# Side-chain replacements in a nanobody against an invasion associated locus B family protein

The target was an invasion associated locus B family protein from a Rhodospirillaceae bacterium.

Target sequence: MLMKILHHFMYSVVFGLYAAPSFAATTTHGDWLAYAQKENGNQACIMSGEPSKSAGKYTKRGQVYLIISHRPSEQRYNEISFQAGYTLKKNSTVLAIIDGKNKFSLQSNKGHAWTIDADTDAAMIKALRSGTTLVIKGVSSRGTATTDTFSLKGFTAAVKSINKTCKVK

Starting nanobody sequence: QVQLVESGGGLVQSGDSLRLSCTASGRRISDFDMGWYRQAPGKRRELVADIYTDGSTDYADSVKGRFTISRDNTKDTVYLQMNSLKPEDTAVYYCNAYSSDTFEPYWGKGTQVTVSS

All structures, and all effects of replacements on binding, were computed rather than measured.

## The CDR loops near target Lys60 and Lys110

The first trial changed binder aspartate 50 to phenylalanine in CDR2 and phenylalanine 103 to tyrosine in CDR3 (numbered sequentially), and the modelled interaction got weaker. Asp50 had formed a salt bridge with target Lys110, while Phe103 had rested against target Lys60, Arg61, Gly85 and Tyr86. The variant could not be placed reliably, and either the lost charge or the added hydroxyl may have been responsible.

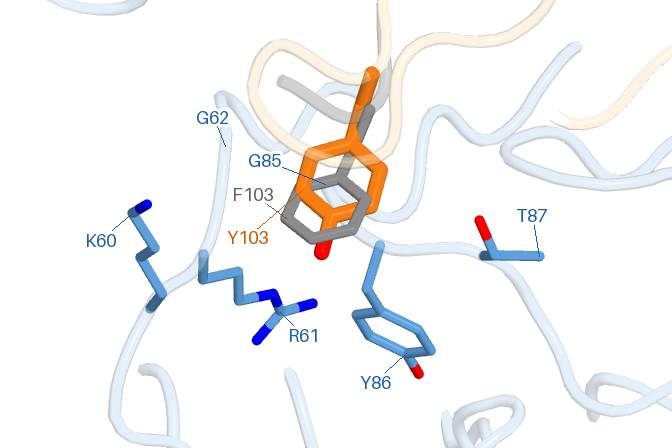
Phenylalanine 103 to tyrosine is shown with the old side chain gray, the new one orange and target residues, including Lys60 and Tyr86, blue. In every panel, a dashed line is a polar contact in that particular model; the text goes by what most predictions agree on, which may be fewer bonds.

Changing aspartate 101 to asparagine and glutamate 104 to lysine, both in CDR3, was predicted to be roughly neutral, and neither was kept. The nanobody nevertheless sat differently. Position 101 lost its backbone hydrogen bond to target Lys60, while position 104, previously without a stable partner, formed a salt bridge with target Asp121 and contacted Arg76, Glu79 and Trp114.

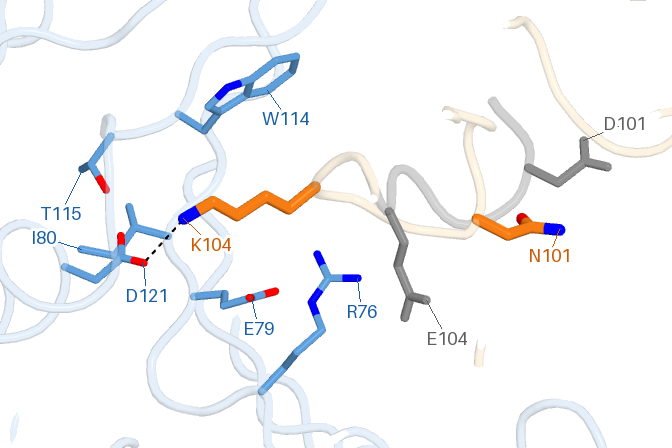
Glutamate 104 to lysine and aspartate 101 to asparagine appear with target Arg76, Trp114 and Asp121, the old binder superimposed on the new pose.

Aspartate 33 to glutamine in CDR1, with tyrosine 98 to aspartate in CDR3, was predicted to be harmful. Asp33 had only grazed target Lys110, but Tyr98 had hydrogen-bonded to the side chain and backbone of target Thr87 and lain against Thr87, Lys110 and Gly111. No dependable pose emerged, plausibly because a short carboxylate could not cover that surface.

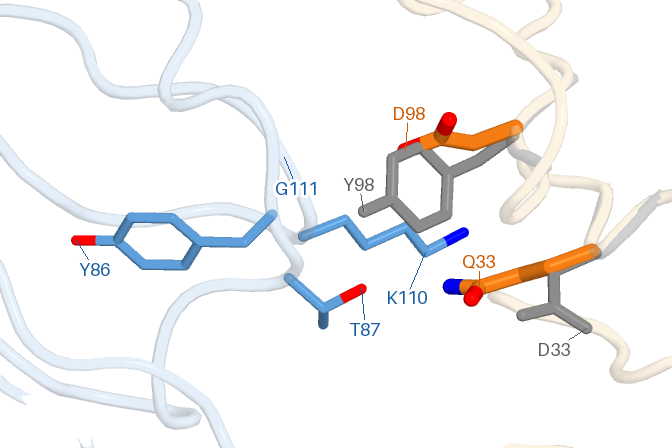
Tyrosine 98 to aspartate and aspartate 33 to glutamine are overlaid on the earlier pose, beside target Thr87 and Lys110.

The next trial paired tyrosine 98 to aspartate with aspartate 50 to glutamate, weakening the modelled interaction. The binder's placement was uncertain. Glutamate preserved the charge that had paired with target Lys110, so that charge alone seemed insufficient without the tyrosine.

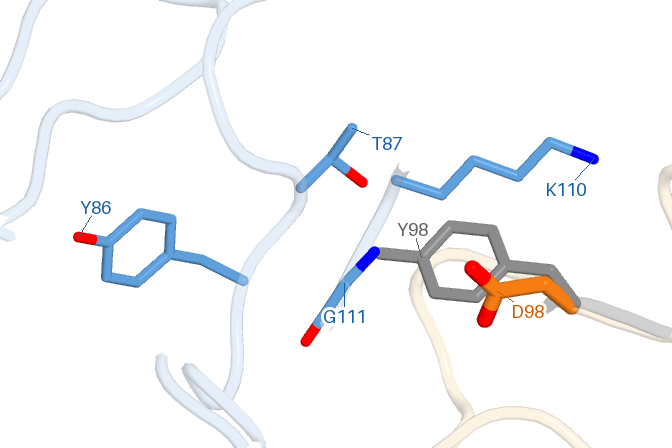
Tyrosine 98 to aspartate is superimposed on the earlier pose, with target Tyr86, Thr87, Lys110 and Gly111.

Within CDR3, tyrosine 98 to threonine and phenylalanine 103 to tryptophan were together predicted to be harmful. Both original rings had touched the target stretch from Gly85 to Thr87. Threonine may have been too short or tryptophan too bulky, but no trustworthy pose was available to decide.

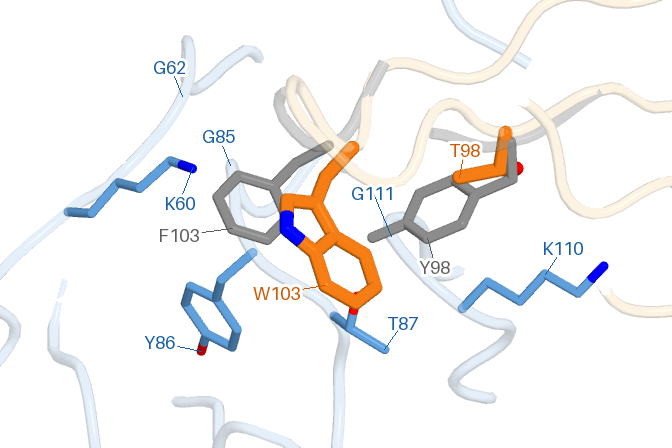
Phenylalanine 103 to tryptophan and tyrosine 98 to threonine are laid over the earlier pose, near target Lys60, Tyr86 and Thr87.

With tyrosine 98 to phenylalanine and proline 105 to alanine, also in CDR3, the modelled interaction got weaker. The pair removed the hydroxyl available to target Thr87 and the proline ring that had met target Gln83 and His112. The complex was poorly defined, and this trial could not separate the two effects.

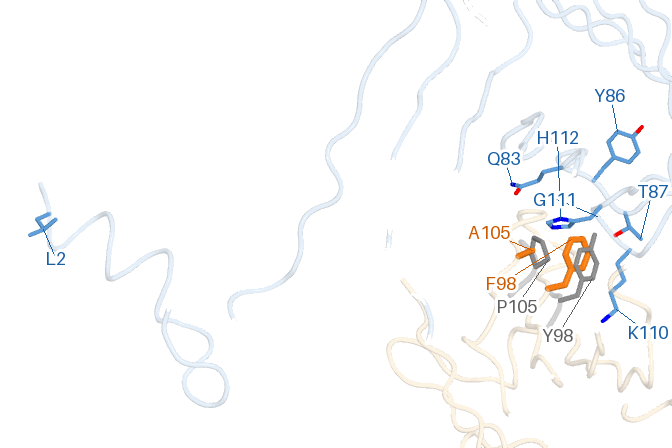
Tyrosine 98 to phenylalanine and proline 105 to alanine are drawn with target Gln83, Thr87 and His112.

Phenylalanine 103 to proline, made alone, was predicted to be harmful. It took away the aromatic ring that had lain against target Lys60, Arg61, Gly85 and Tyr86, and left no convincing pose. Proline also restricts the backbone, so a distorted loop may have compounded the lost packing.

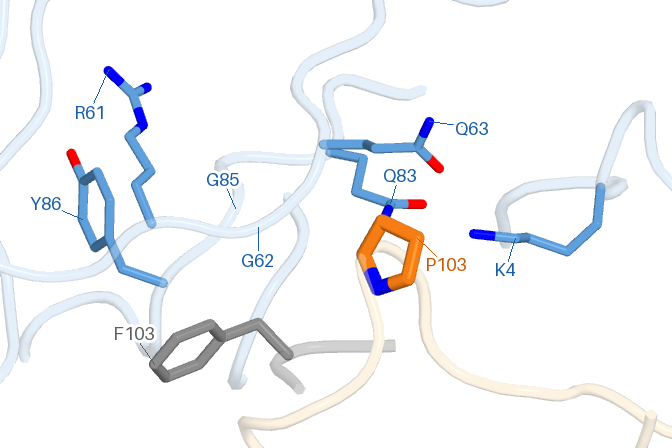
Phenylalanine 103 to proline is overlaid on the earlier pose, among target Arg61, Gly85 and Tyr86.

## CDR3 and the neighbouring framework contacts

Serine 99 to aspartate, combined with aspartate 101 to asparagine, strengthened the modelled interaction, and this design became the running best. Position 99 had no lasting target contact before or after, and Asn101 kept the backbone hydrogen bond to target Lys60. Framework Lys109 gained a hydrogen bond to target Asn40, but the local contacts did not explain the improvement, and neither replacement could be credited alone.

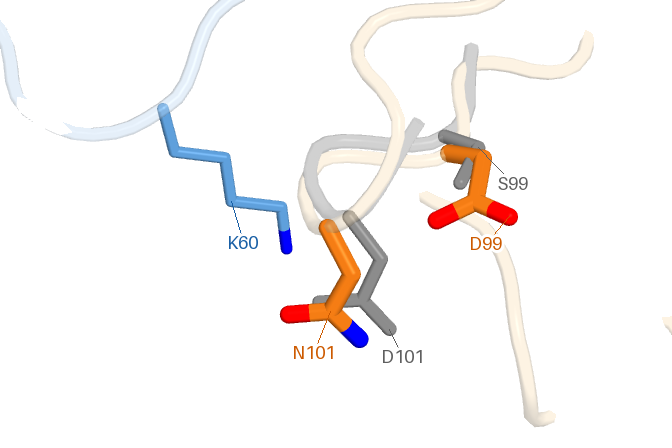
Aspartate 101 to asparagine and serine 99 to aspartate are shown with target Lys60.

On that background, tyrosine 98 to threonine with proline 105 to histidine was predicted to be very harmful. Tyr98 had engaged target Thr87, Lys110 and Gly111, and Pro105 had leaned on target His112. The variant had no reliable placement, so crowding by histidine could not be distinguished from loss of the tyrosine.

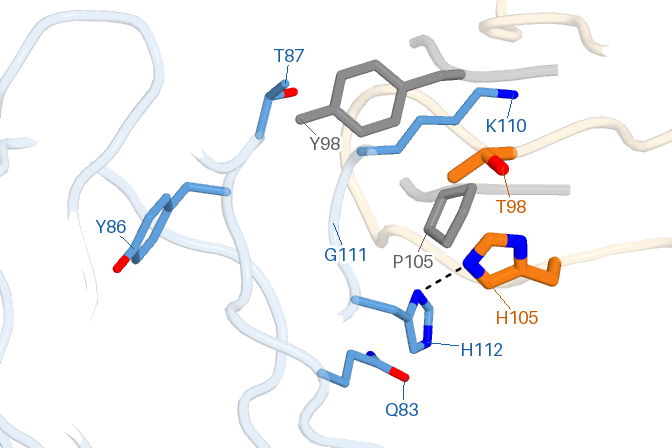
Tyrosine 98 to threonine and proline 105 to histidine appear beside target Thr87, Lys110 and His112.

Proline 105 to alanine by itself made the modelled interaction much stronger and was carried forward. Alanine only brushed target Tyr18 and His112, but contacts shifted in the framework. Binder Gly42 gained a hydrogen bond between its backbone and that of target Ala118, and binder Arg44 gained hydrogen bonds to the backbone of target Tyr77 and Asn78. Some contacts disappeared, including the hydrogen bond from binder Tyr37 to target Asn109. A small, less constrained residue may have let the nanobody settle more favorably. The result also implicated Phe98 in the earlier pairing with Ala105, although the backgrounds differed.

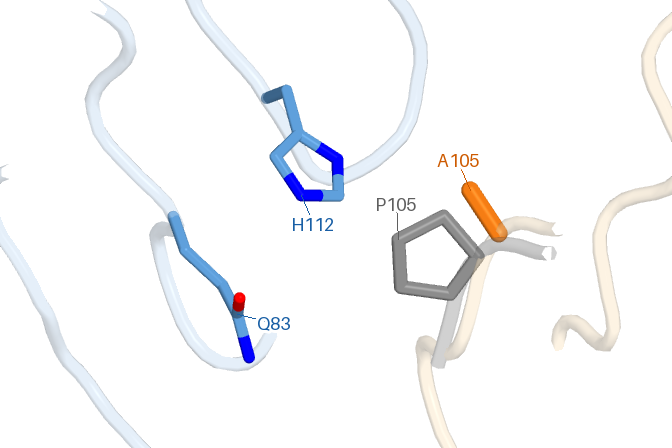
Proline 105 to alanine is drawn with target Gln83 and His112.

## The loops facing target Lys90 and Tyr18

Tyrosine 52 to aspartate in CDR2, together with tyrosine 98 to alanine, left the modelled interaction far weaker. In the running best, Tyr52 had hydrogen-bonded to target Lys90 and Tyr98 to target Thr87. Aspartate could in principle pair with that lysine, but with both rings gone no credible pose was found.

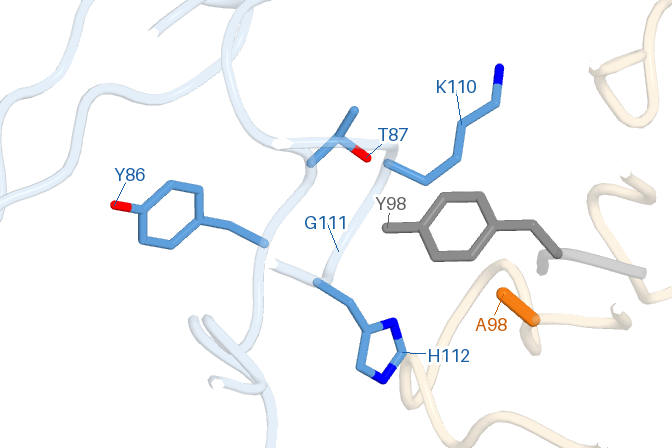
Tyrosine 98 to alanine is shown among target Thr87, Lys110 and Gly111.

Tyrosine 106 to leucine, at the end of CDR3, was predicted to be harmless, but offered no clear gain and was not retained. Tyrosine had rested on target Tyr18, whereas leucine found no consistent partner, suggesting that this contact contributed little.

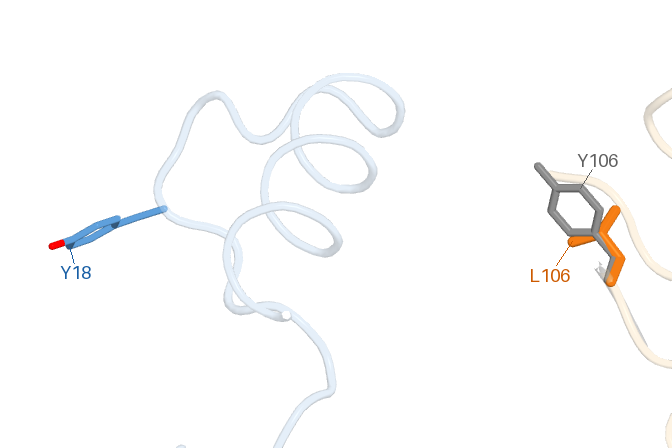
Tyrosine 106 to leucine appears with target Tyr18.

## The surface around target Gln83 and Lys110

Aspartate 33 to tyrosine with glutamate 104 to threonine was predicted to be harmful. Tyr33 lay against target Lys110, which aspartate had scarcely reached, and position 104 remained without a stable contact. The added packing did not account for the decline, though losing negative charge near the lysine may have mattered.

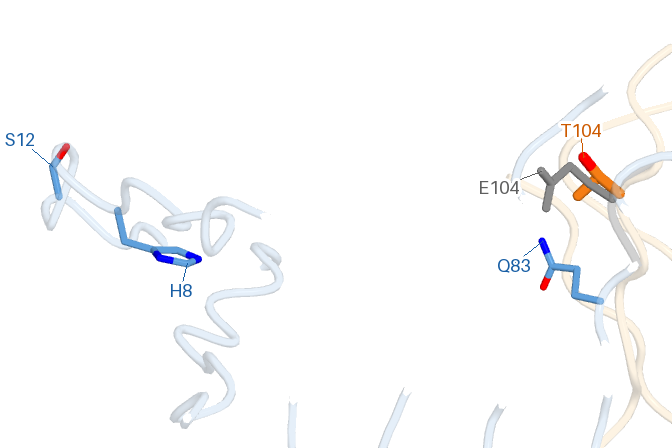
Glutamate 104 to threonine is drawn with target His8, Ser12 and Gln83.

Isoleucine 29 to valine in CDR1 and glutamate 104 to leucine were jointly predicted to be helpful, and both entered the running best. Neither residue at position 29 held a target contact, and Leu104 made only a glancing new one with target Gln83. These contacts left the gain unexplained, and it could not be assigned to either replacement.

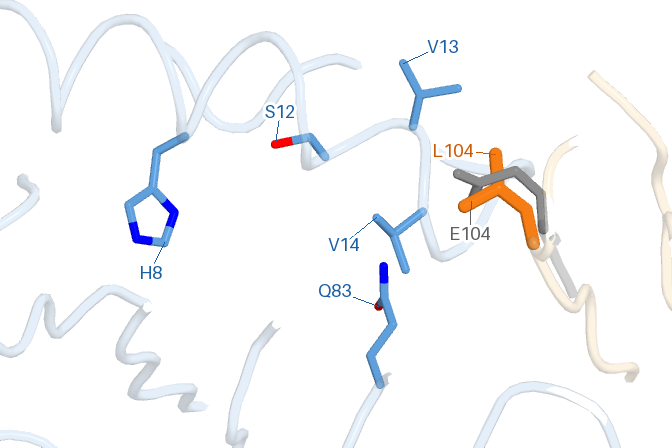
Glutamate 104 to leucine is shown with target Ser12, Val13, Val14 and Gln83.

When aspartate 50 to tryptophan was combined with tyrosine 98 to glutamine, the modelled interaction got much weaker. Tryptophan could not reproduce the salt bridge to target Lys110, and glutamine, though able to hydrogen-bond, lacked the flat ring that had covered target Thr87, Lys110 and Gly111. The pose was left unresolved.

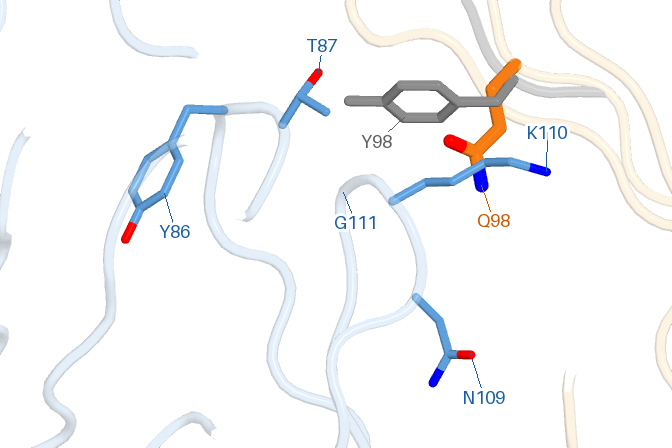
Tyrosine 98 to glutamine is superimposed on the earlier pose, near target Thr87, Lys110 and Gly111.

Aspartate 50 to isoleucine, with asparagine 96 to glutamine in CDR3, was predicted to be very harmful. Both original residues had held target Lys110, Asp50 by a salt bridge and Asn96 by a hydrogen bond. The variant could not be positioned with confidence despite retaining Tyr98, suggesting that the lysine's polar partners mattered too.

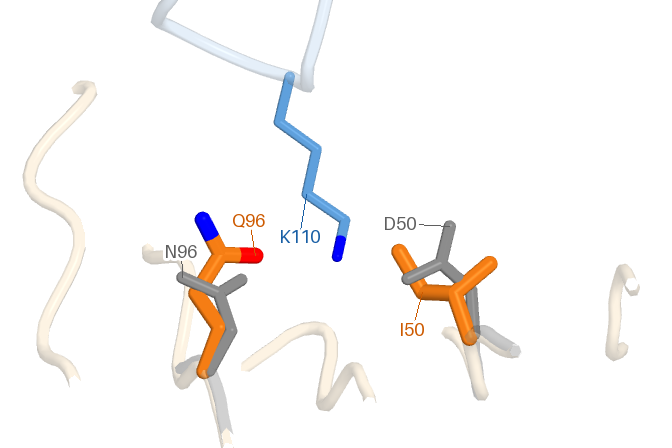
Asparagine 96 to glutamine and aspartate 50 to isoleucine are overlaid on the earlier pose, with target Lys110.

## The interface as a whole

The best design overall carried isoleucine 29 to valine, serine 99 to aspartate, aspartate 101 to asparagine, glutamate 104 to leucine and proline 105 to alanine. Its modelled interaction was far stronger than that of the starting nanobody, and its interface was predicted with confidence.

Final nanobody sequence: QVQLVESGGGLVQSGDSLRLSCTASGRRVSDFDMGWYRQAPGKRRELVADIYTDGSTDYADSVKGRFTISRDNTKDTVYLQMNSLKPEDTAVYYCNAYDSNTFLAYWGKGTQVTVSS

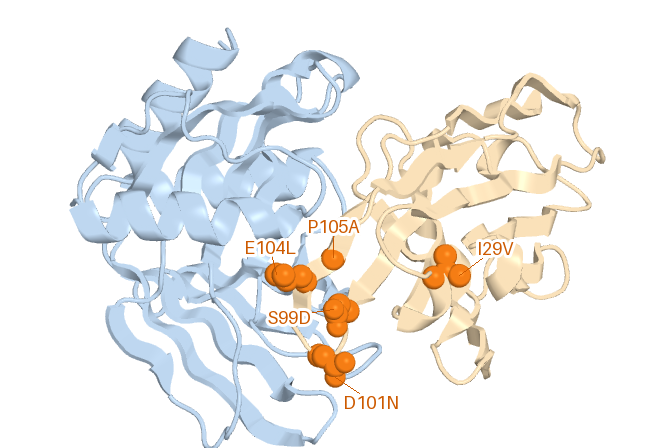
The whole final complex is shown with the target pale blue, the binder pale orange and side chains differing from the start as orange spheres.

The predictions favored a binder with Tyr98 offering both a ring and a hydroxyl to the surface around target Thr87, and Phe103 lying against target Lys60, Gly85 and Tyr86. They also favored acidic or polar partners for the target's lysines: Asp50 and Asn96 for Lys110, and Asp58 for Lys90. The framework, which was never varied, supplied much of the remaining interface. Its Arg44 formed salt bridges with target Glu79 and Asp121, while its Tyr37, Arg45 and Trp107 gathered around target Trp114.

Alanine at binder position 105 was the only replacement predicted to help in isolation; Asp99 with Asn101, and Val29 with Leu104, were supported only as pairs. The predictions argued against replacing binder Asp50, Tyr98 or Phe103, even conservatively, since every variant that did so fared worse, although most of those also carried a second replacement.